The site on this bacterial SAM-dependent methyltransferase posed a mixed chemical problem. A binder had to satisfy the backbone hydrogen bonds of an exposed β-strand while fitting among aromatic rings and positively charged arginines. Every structure here was computed, and every effect reflects a model's assessment of the interface rather than a measurement.

The target sequence was: METIKAALIAALHRRGIDGESLVPWFFPTIEDYSARLRRAGFVISYISLFPRPTPLPGDVSSWLETFAENFLGALPTAERPAFLKEVRETLRRKLCDANGNWTADYVRLRFAAQKPLA

The starting 70-residue minibinder was: SIEDLAKKFKGVAVEVDGDEITLFEYRDGKKPGKPFARIRRIRDSDGNLIVTASLDRNTPAELYISKLLQ

Co-folded model of the target and the binder:
Amino acid sequence: METIKAALIAALHRRGIDGESLVPWFFPTIEDYSARLRRAGFVISYISLFPRPTPLPGDVSSWLETFAENFLGALPTAERPAFLKEVRETLRRKLCDANGNWTADYVRLRFAAQKPLA
Amino acid sequence: SIEDLAKKFKGVAVEVDGDEITLFEYRDGKKPGKPFARIRRIRDSDGNLIVTASLDRNTPAELYISKLLQ
């Protein structure tokens, strides 16, 4: 997801718009998520973040229309197709192979924790 | 219930298999899409609440787990 986020922010920045303020989701660090679990009374056995690249059934365009809504809202409707095309071409270099197969750069969070009976 | 909590999240389908919960993307309103989270929540014989989770980041599952921990 960082690759996609960076491409969206860069494309808005080229248009003079602060894309970092528009990110609609949170990316807790291992430390942040660990603190949340401990605050709730859990003891953590393990917690990790690891890359889990995931094949997309098509190109990234429909994925962007689903997740880029907040970013698109910063643009006049007439400018949105050009913005999406620019972002898709930026992502093609990183997420699309020579055969046209697209992969989302997802990151998986995995943990095990236990909370004693209160 | 866990099923009741899952119904509160739009675009999510839930499968329960014993103490394991799988969350799916709800793509067309009728059939579950790709699974994006697996959560297990059980009590052991000493009464400890054991939670294991595996989820894609930046998905509804992070919010769902946050509610379960409160």

The binder's fourth strand paired with the target's strand, with binder L49, V51, A53 and L55 hydrogen-bonded to the backbone of target K115, A113, F111 and L109. Binder R57 continued the pairing to target V107 and reached the target loop at F27 and P28. The binder's second helix lay against target F26 and F111.

The first design combined S54E and N58G. Binder S54, on the pairing strand, had hydrogen-bonded to target R110, and N58, in the following loop, had rested against target M1 and F27. Predicted affinity was higher, and both swaps were kept. E54 formed salt bridges with target R108 and R110, while G58 only grazed its neighbours. A carboxylate suits those arginines, and glycine may have eased a crowded turn, but this design did not separate the two effects.

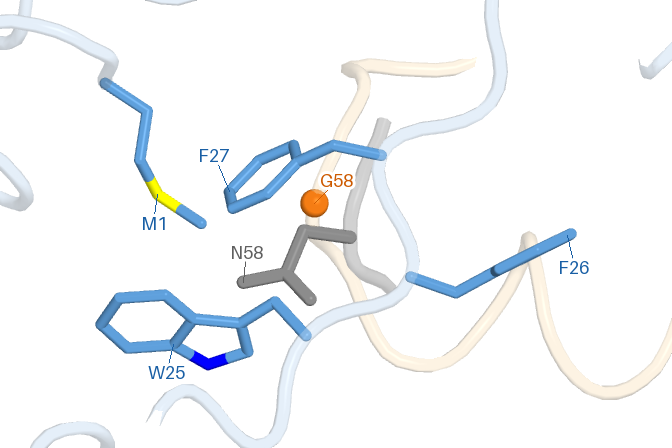
N58G is shown beside target M1, W25, F26 and F27, with the old side chain gray, the new residue orange and the target's residues blue. The close-ups each come from a single predicted structure, whose polar contacts are dashed; the discussion ignores those that don't recur across predictions.

The next design paired D28I with L49W. Binder D28 was a loop residue without lasting target contact, whereas L49 lay against target F42 and bonded to the backbone of K115. Predicted affinity fell far below that of the best design so far, and the swaps were dropped. The binder could no longer be placed reliably, so no new contacts could be read. Tryptophan may have been too bulky beside F42, although D28I could also have contributed.

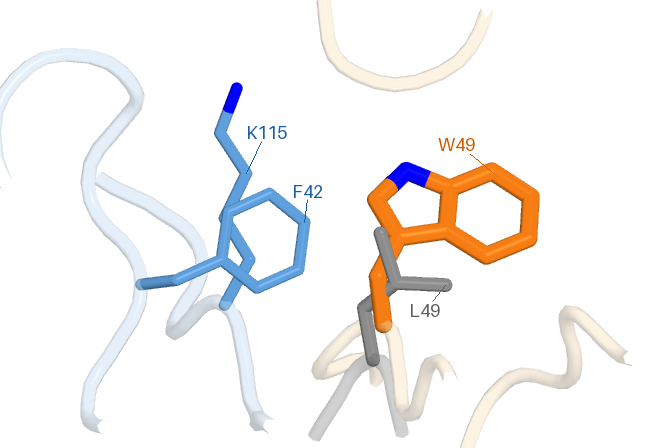
L49W is shown with target F42 and K115.

T59H and E62L came next. Binder T59, in a loop, had made no steady contact, and E62, on the second helix, had touched target F26, P28 and Y33. The pair gave much higher predicted affinity and was carried forward. L62 sat against target F26 and made a backbone hydrogen bond to Y33, while H59 merely brushed F26. Binder L55 also gained contact with target Y33, and binder S66 with target R36. Leucine plausibly suited this aromatic patch better than a carboxylate, which is costly to strip of water, though neither swap was tested alone.

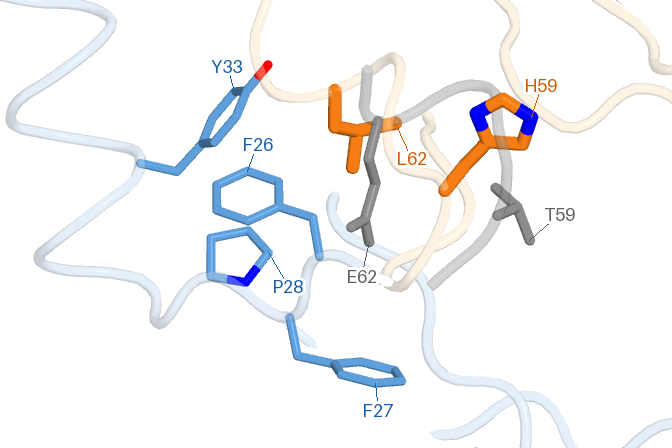
E62L and T59H are shown with target F26, F27, P28 and Y33.

Another design shortened two binder leucines through L55S and L63A. L55 had touched target Y33 and paired with L109, and L63 had leaned on target F26. Predicted affinity was about the same, and neither swap was adopted. S55 preserved the backbone pairing, while A63 still reached F26 and added a backbone hydrogen bond to target R36. Binder L62 spread onto target P28, Y33 and L109, perhaps making up for the lost nonpolar surface.

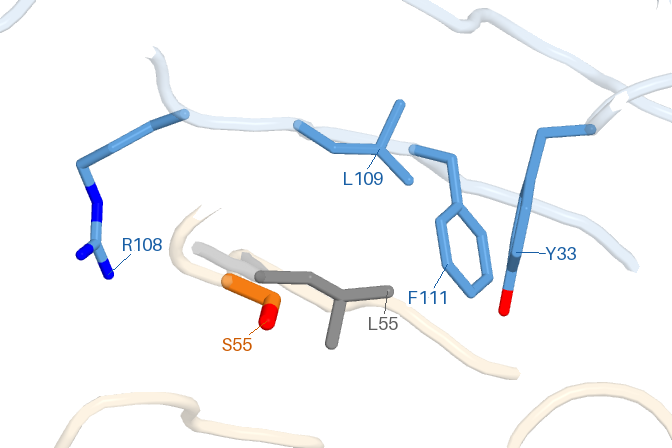
L55S is shown among target Y33, R108, L109 and F111.

G47D and G58R gave charged side chains to two binder glycines. G47 had lightly touched target K115 and L117, and G58 by now shared a backbone hydrogen bond with target F26. The result was far lower predicted affinity, so both glycines stayed. D47 met target L117, and R58 lay against target M1 and Y106 without the bond to F26. Arginine may have distorted the turn, but a cost from D47 could not be excluded.

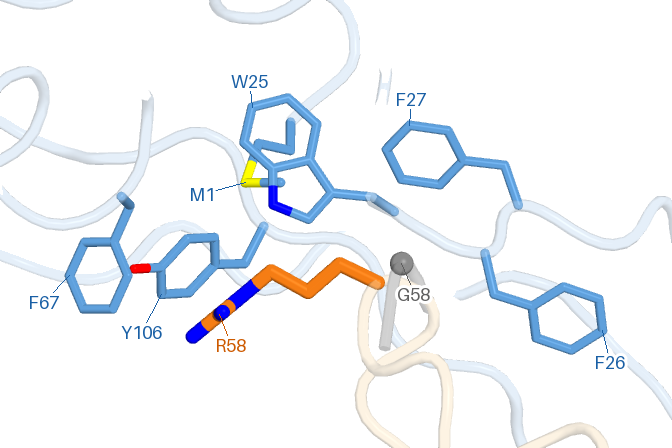
G58R is shown with target M1, W25, F26, F27, F67 and Y106.

L49H was then combined with L63A, replacing the binder leucines that touched target F42 and F26, respectively. This left predicted affinity essentially level, and the best design so far stood. H49 kept the backbone bond to target K115 but gave up F42, and A63 again contacted target F26 and R36. Binder N48 picked up target P116 and L117, which may have offset the loss.

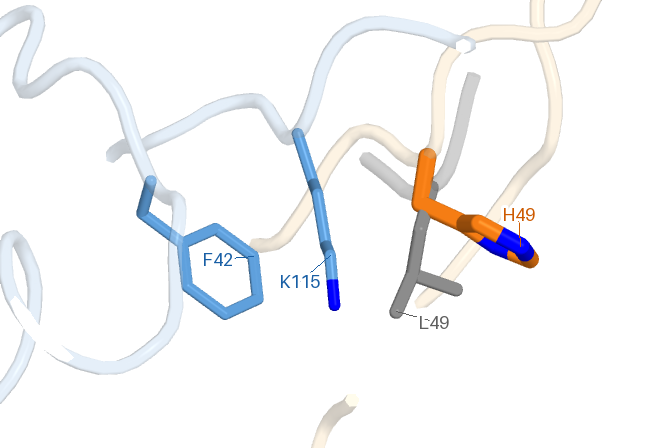
L49H is shown next to target F42 and K115.

D56Q altered a single residue on the pairing strand, where binder D56 had formed a salt bridge with target R108. Predicted affinity rose, and the swap joined the best design so far. Q56 lay along target Y106 and R108, and binder E54 gained a salt bridge to target R52. With E54 already available to pair with R108, a second acid was probably worth less than a longer, neutral side chain that could reach the tyrosine.

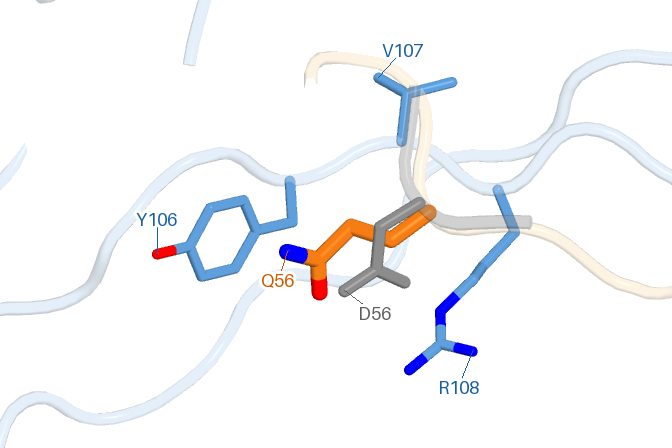
D56Q is shown with target Y106, V107 and R108.

G33P placed proline in a binder loop, at a position with no stable target contact. There was no appreciable change in predicted affinity, and the swap was not retained. P33 also stayed clear of the target, so any stiffening of this loop apparently mattered little to the interface.

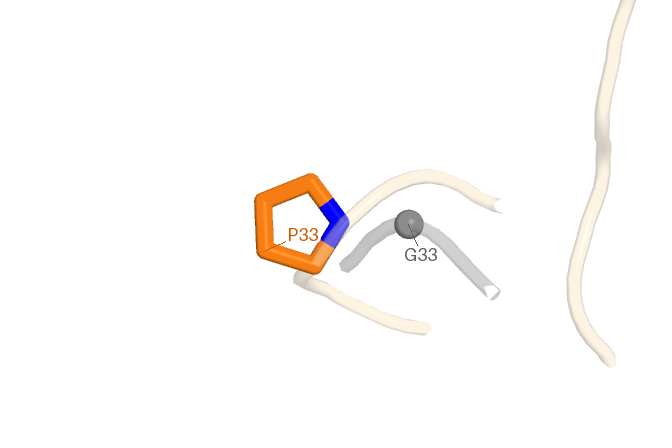
G33P is shown with no target residue near enough to draw.

K10P and T22D changed a binder loop and the second strand, where neither original residue had engaged the target. Predicted affinity held steady, and both were set aside. The new residues made no lasting contacts either, which probably explained the indifference.

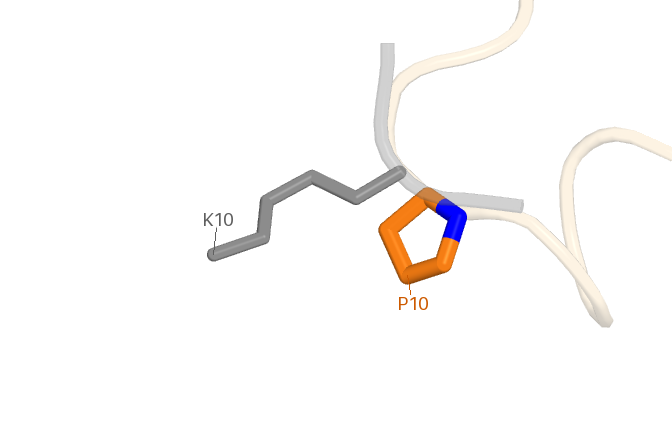
K10P is shown without target residues, none being close enough.

A53T and Q56S both fell on the pairing strand. Binder A53 had met target F111 through backbone bonding and side-chain packing, and Q56 had touched target Y106 and R108. Predicted affinity was much lower, and the design was discarded. No dependable bound arrangement emerged. A branched threonine may have crowded F111, and serine may have been too short to replace glutamine, but the blame could not be divided.

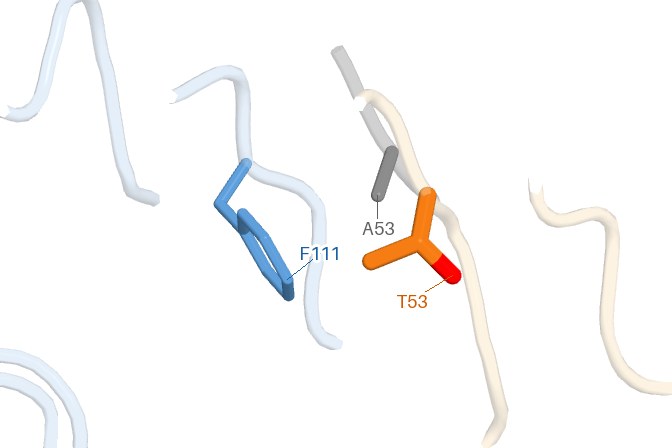
A53T is shown beside target F111.

K10P was also tried alone, at the same binder loop position away from the interface. Predicted affinity again matched the best design so far, which kept its lysine. P10 found no steady partner on the target, consistent with its behaviour alongside T22D.

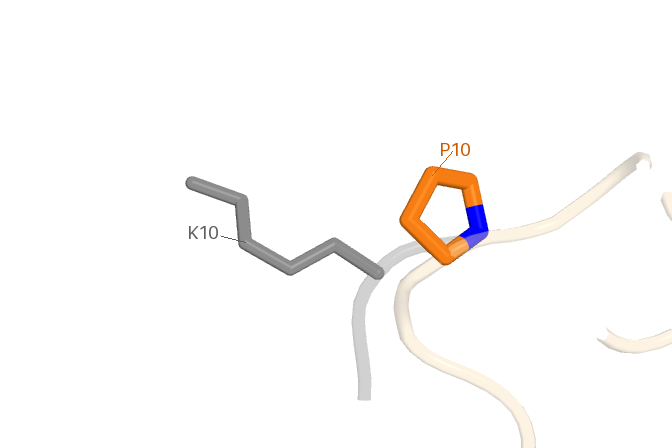
The single swap K10P is shown, with no target residue in drawing range.

The following design joined G58A to L63I. Binder G58 had bonded to the backbone of target F26, and L63 had rested on that same residue. Predicted affinity came out lower, and the pair was rejected. A58 touched target F27, the backbone bond to F26 passed to binder H59, and I63 contacted target F26 and R36. Binder L55 lost target F111, and binder Q56 lost target Y106. Even a methyl group may have shifted the turn, though isoleucine could have played a part.

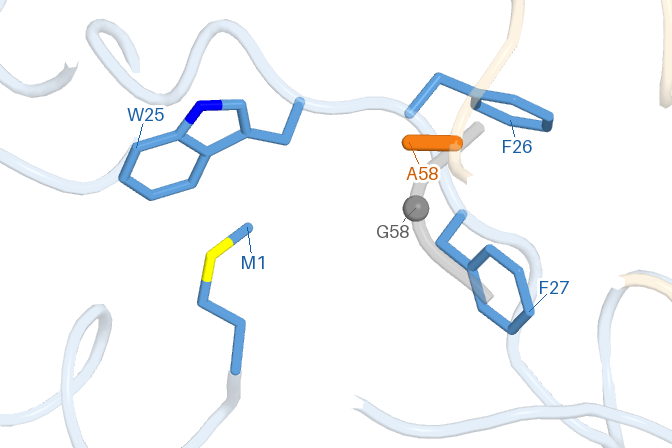
G58A is shown with target M1, W25, F26 and F27.

L49F and I50V changed neighbours on the pairing strand. Binder L49 had contacted target F42 and K115, while I50 had only skimmed target A113 and Q114. Together they lowered predicted affinity and were not kept. F49 held the backbone bond to K115 without settling against F42, and V50 remained marginal. Histidine had also lost F42 at no net cost, so that loss alone was a poor explanation. The larger ring may have nudged the strand, since binder L55 also parted from target F111.

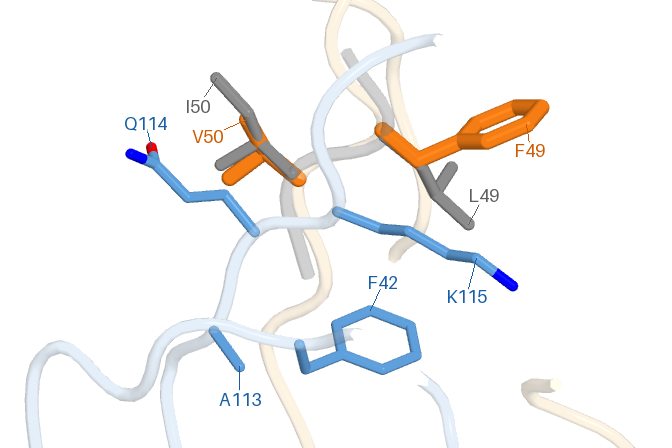
L49F and I50V are shown with target F42, A113, Q114 and K115.

A13R introduced a positive charge on the binder's first strand, where alanine had no regular target contact. The design was comparable in predicted affinity and was not taken forward. Even the long arginine found no partner, suggesting that this position lay outside the interface.

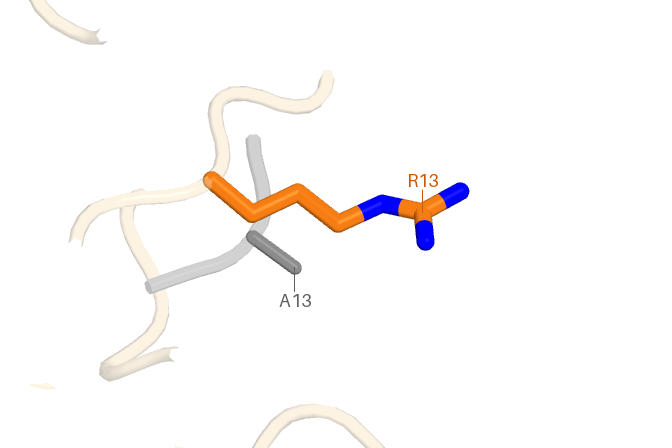
A13R is shown with no target residue close enough to include.

P60D and L63E put acids on the binder's second helix. P60 had grazed target P24 and F26, and L63 had lain against F26. Predicted affinity dropped sharply, and the original residues were retained. Neither acid kept steady target contact, and salt bridges from binder E54 to target R52 and from binder R57 to target E2 disappeared. Since alanine had been tolerated at position 63, charge beside F26 seemed a likelier cause than the loss of leucine's bulk. Removing the proline may also have changed the start of the helix.

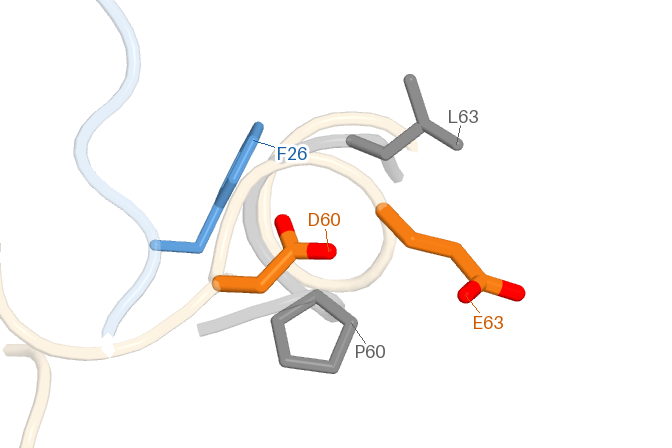
L63E and P60D are shown near target F26, with the old binder laid onto the new pose.

D46L replaced a binder loop acid that had only brushed target L117. Predicted affinity scarcely moved, so aspartate stayed. L46 was just as peripheral, and although binder N48 gained contacts with target P116 and L117, these brought no evident benefit.

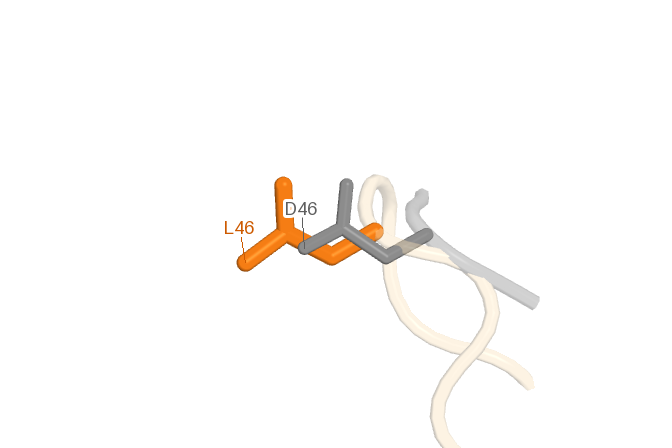
D46L is shown beside target L117.

G58S changed only the binder glycine that bonded to the backbone of target F26. Lower predicted affinity followed, and glycine was kept. S58 preserved that bond and added contact with target M1 and F27, yet binder L55 lost target F111. This isolated a cost at position 58 and agreed with the designs carrying asparagine, arginine or alanine there. The turn probably needed either glycine's small size or the backbone angles it most easily adopts.

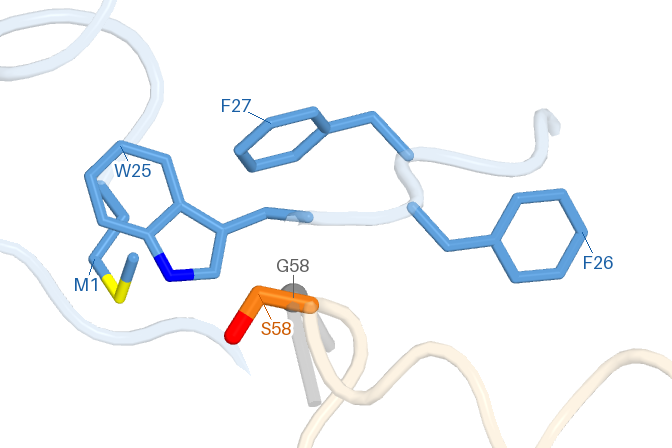
G58S is shown among target M1, W25, F26 and F27.

A53G removed the methyl group with which binder A53 had touched target F111. Predicted affinity was roughly unchanged, and the swap was not adopted. G53 maintained the backbone bond to F111 without the packing, and binder E54 lost its salt bridge to target R52. The methyl group therefore seemed dispensable, as did that particular salt bridge.

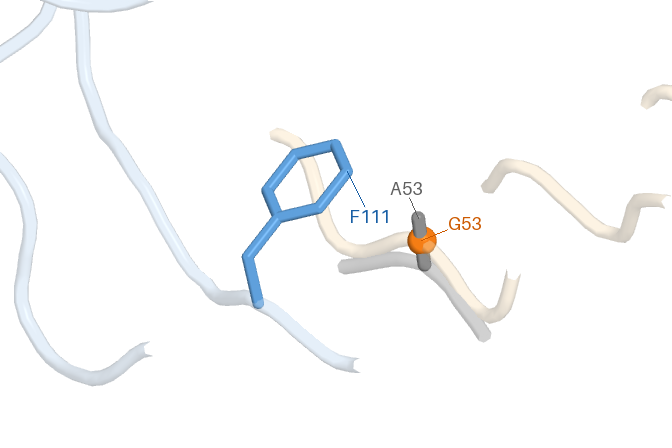
A53G is shown with target F111.

The best design overall carried S54E, D56Q, N58G, T59H and E62L. Its predicted affinity was far higher than that of the starting binder, and its interface was modelled with confidence.

Its sequence was: SIEDLAKKFKGVAVEVDGDEITLFEYRDGKKPGKPFARIRRIRDSDGNLIVTAELQRGHPALLYISKLLQ

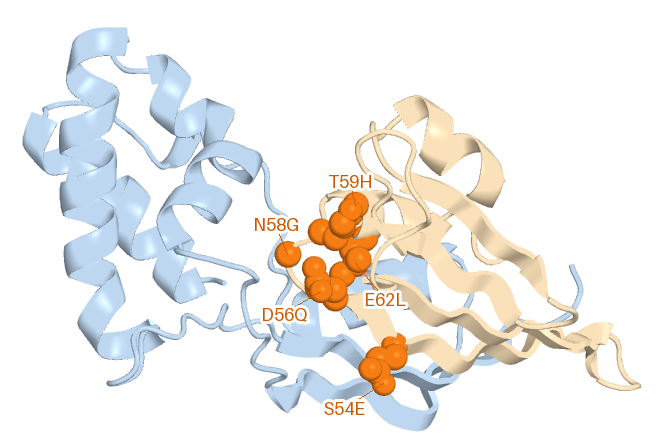
The whole final complex is shown with the target pale blue, the binder pale orange and the side chains that differ from the start as orange spheres.

The predictions favored a binder that extended the target's sheet through backbone bonds at binder positions 49, 51, 53, 55 and 57. Along that strand, they favored leucine at 49 beside target F42, a small residue at 53 against target F111, glutamate at 54 facing target R108 and R110, and glutamine at 56 beside target Y106. Position 55 accepted serine in a design that kept its backbone bond. Binder V51, against target F42 and F111, and binder R57, reaching target E2, F27, P28 and V107, looked central but were never varied.

Beyond the strand, the predictions favored glycine at binder position 58 and nonpolar residues at 62 and 63 over target F26, with L62 accompanied by H59. The changes to avoid were a side chain at 58, large aromatics at 49, threonine at 53 together with serine at 56, and acids on the helix face next to F26, although most of these warnings came from paired swaps. Swaps confined to positions away from the interface left predicted affinity about where it was.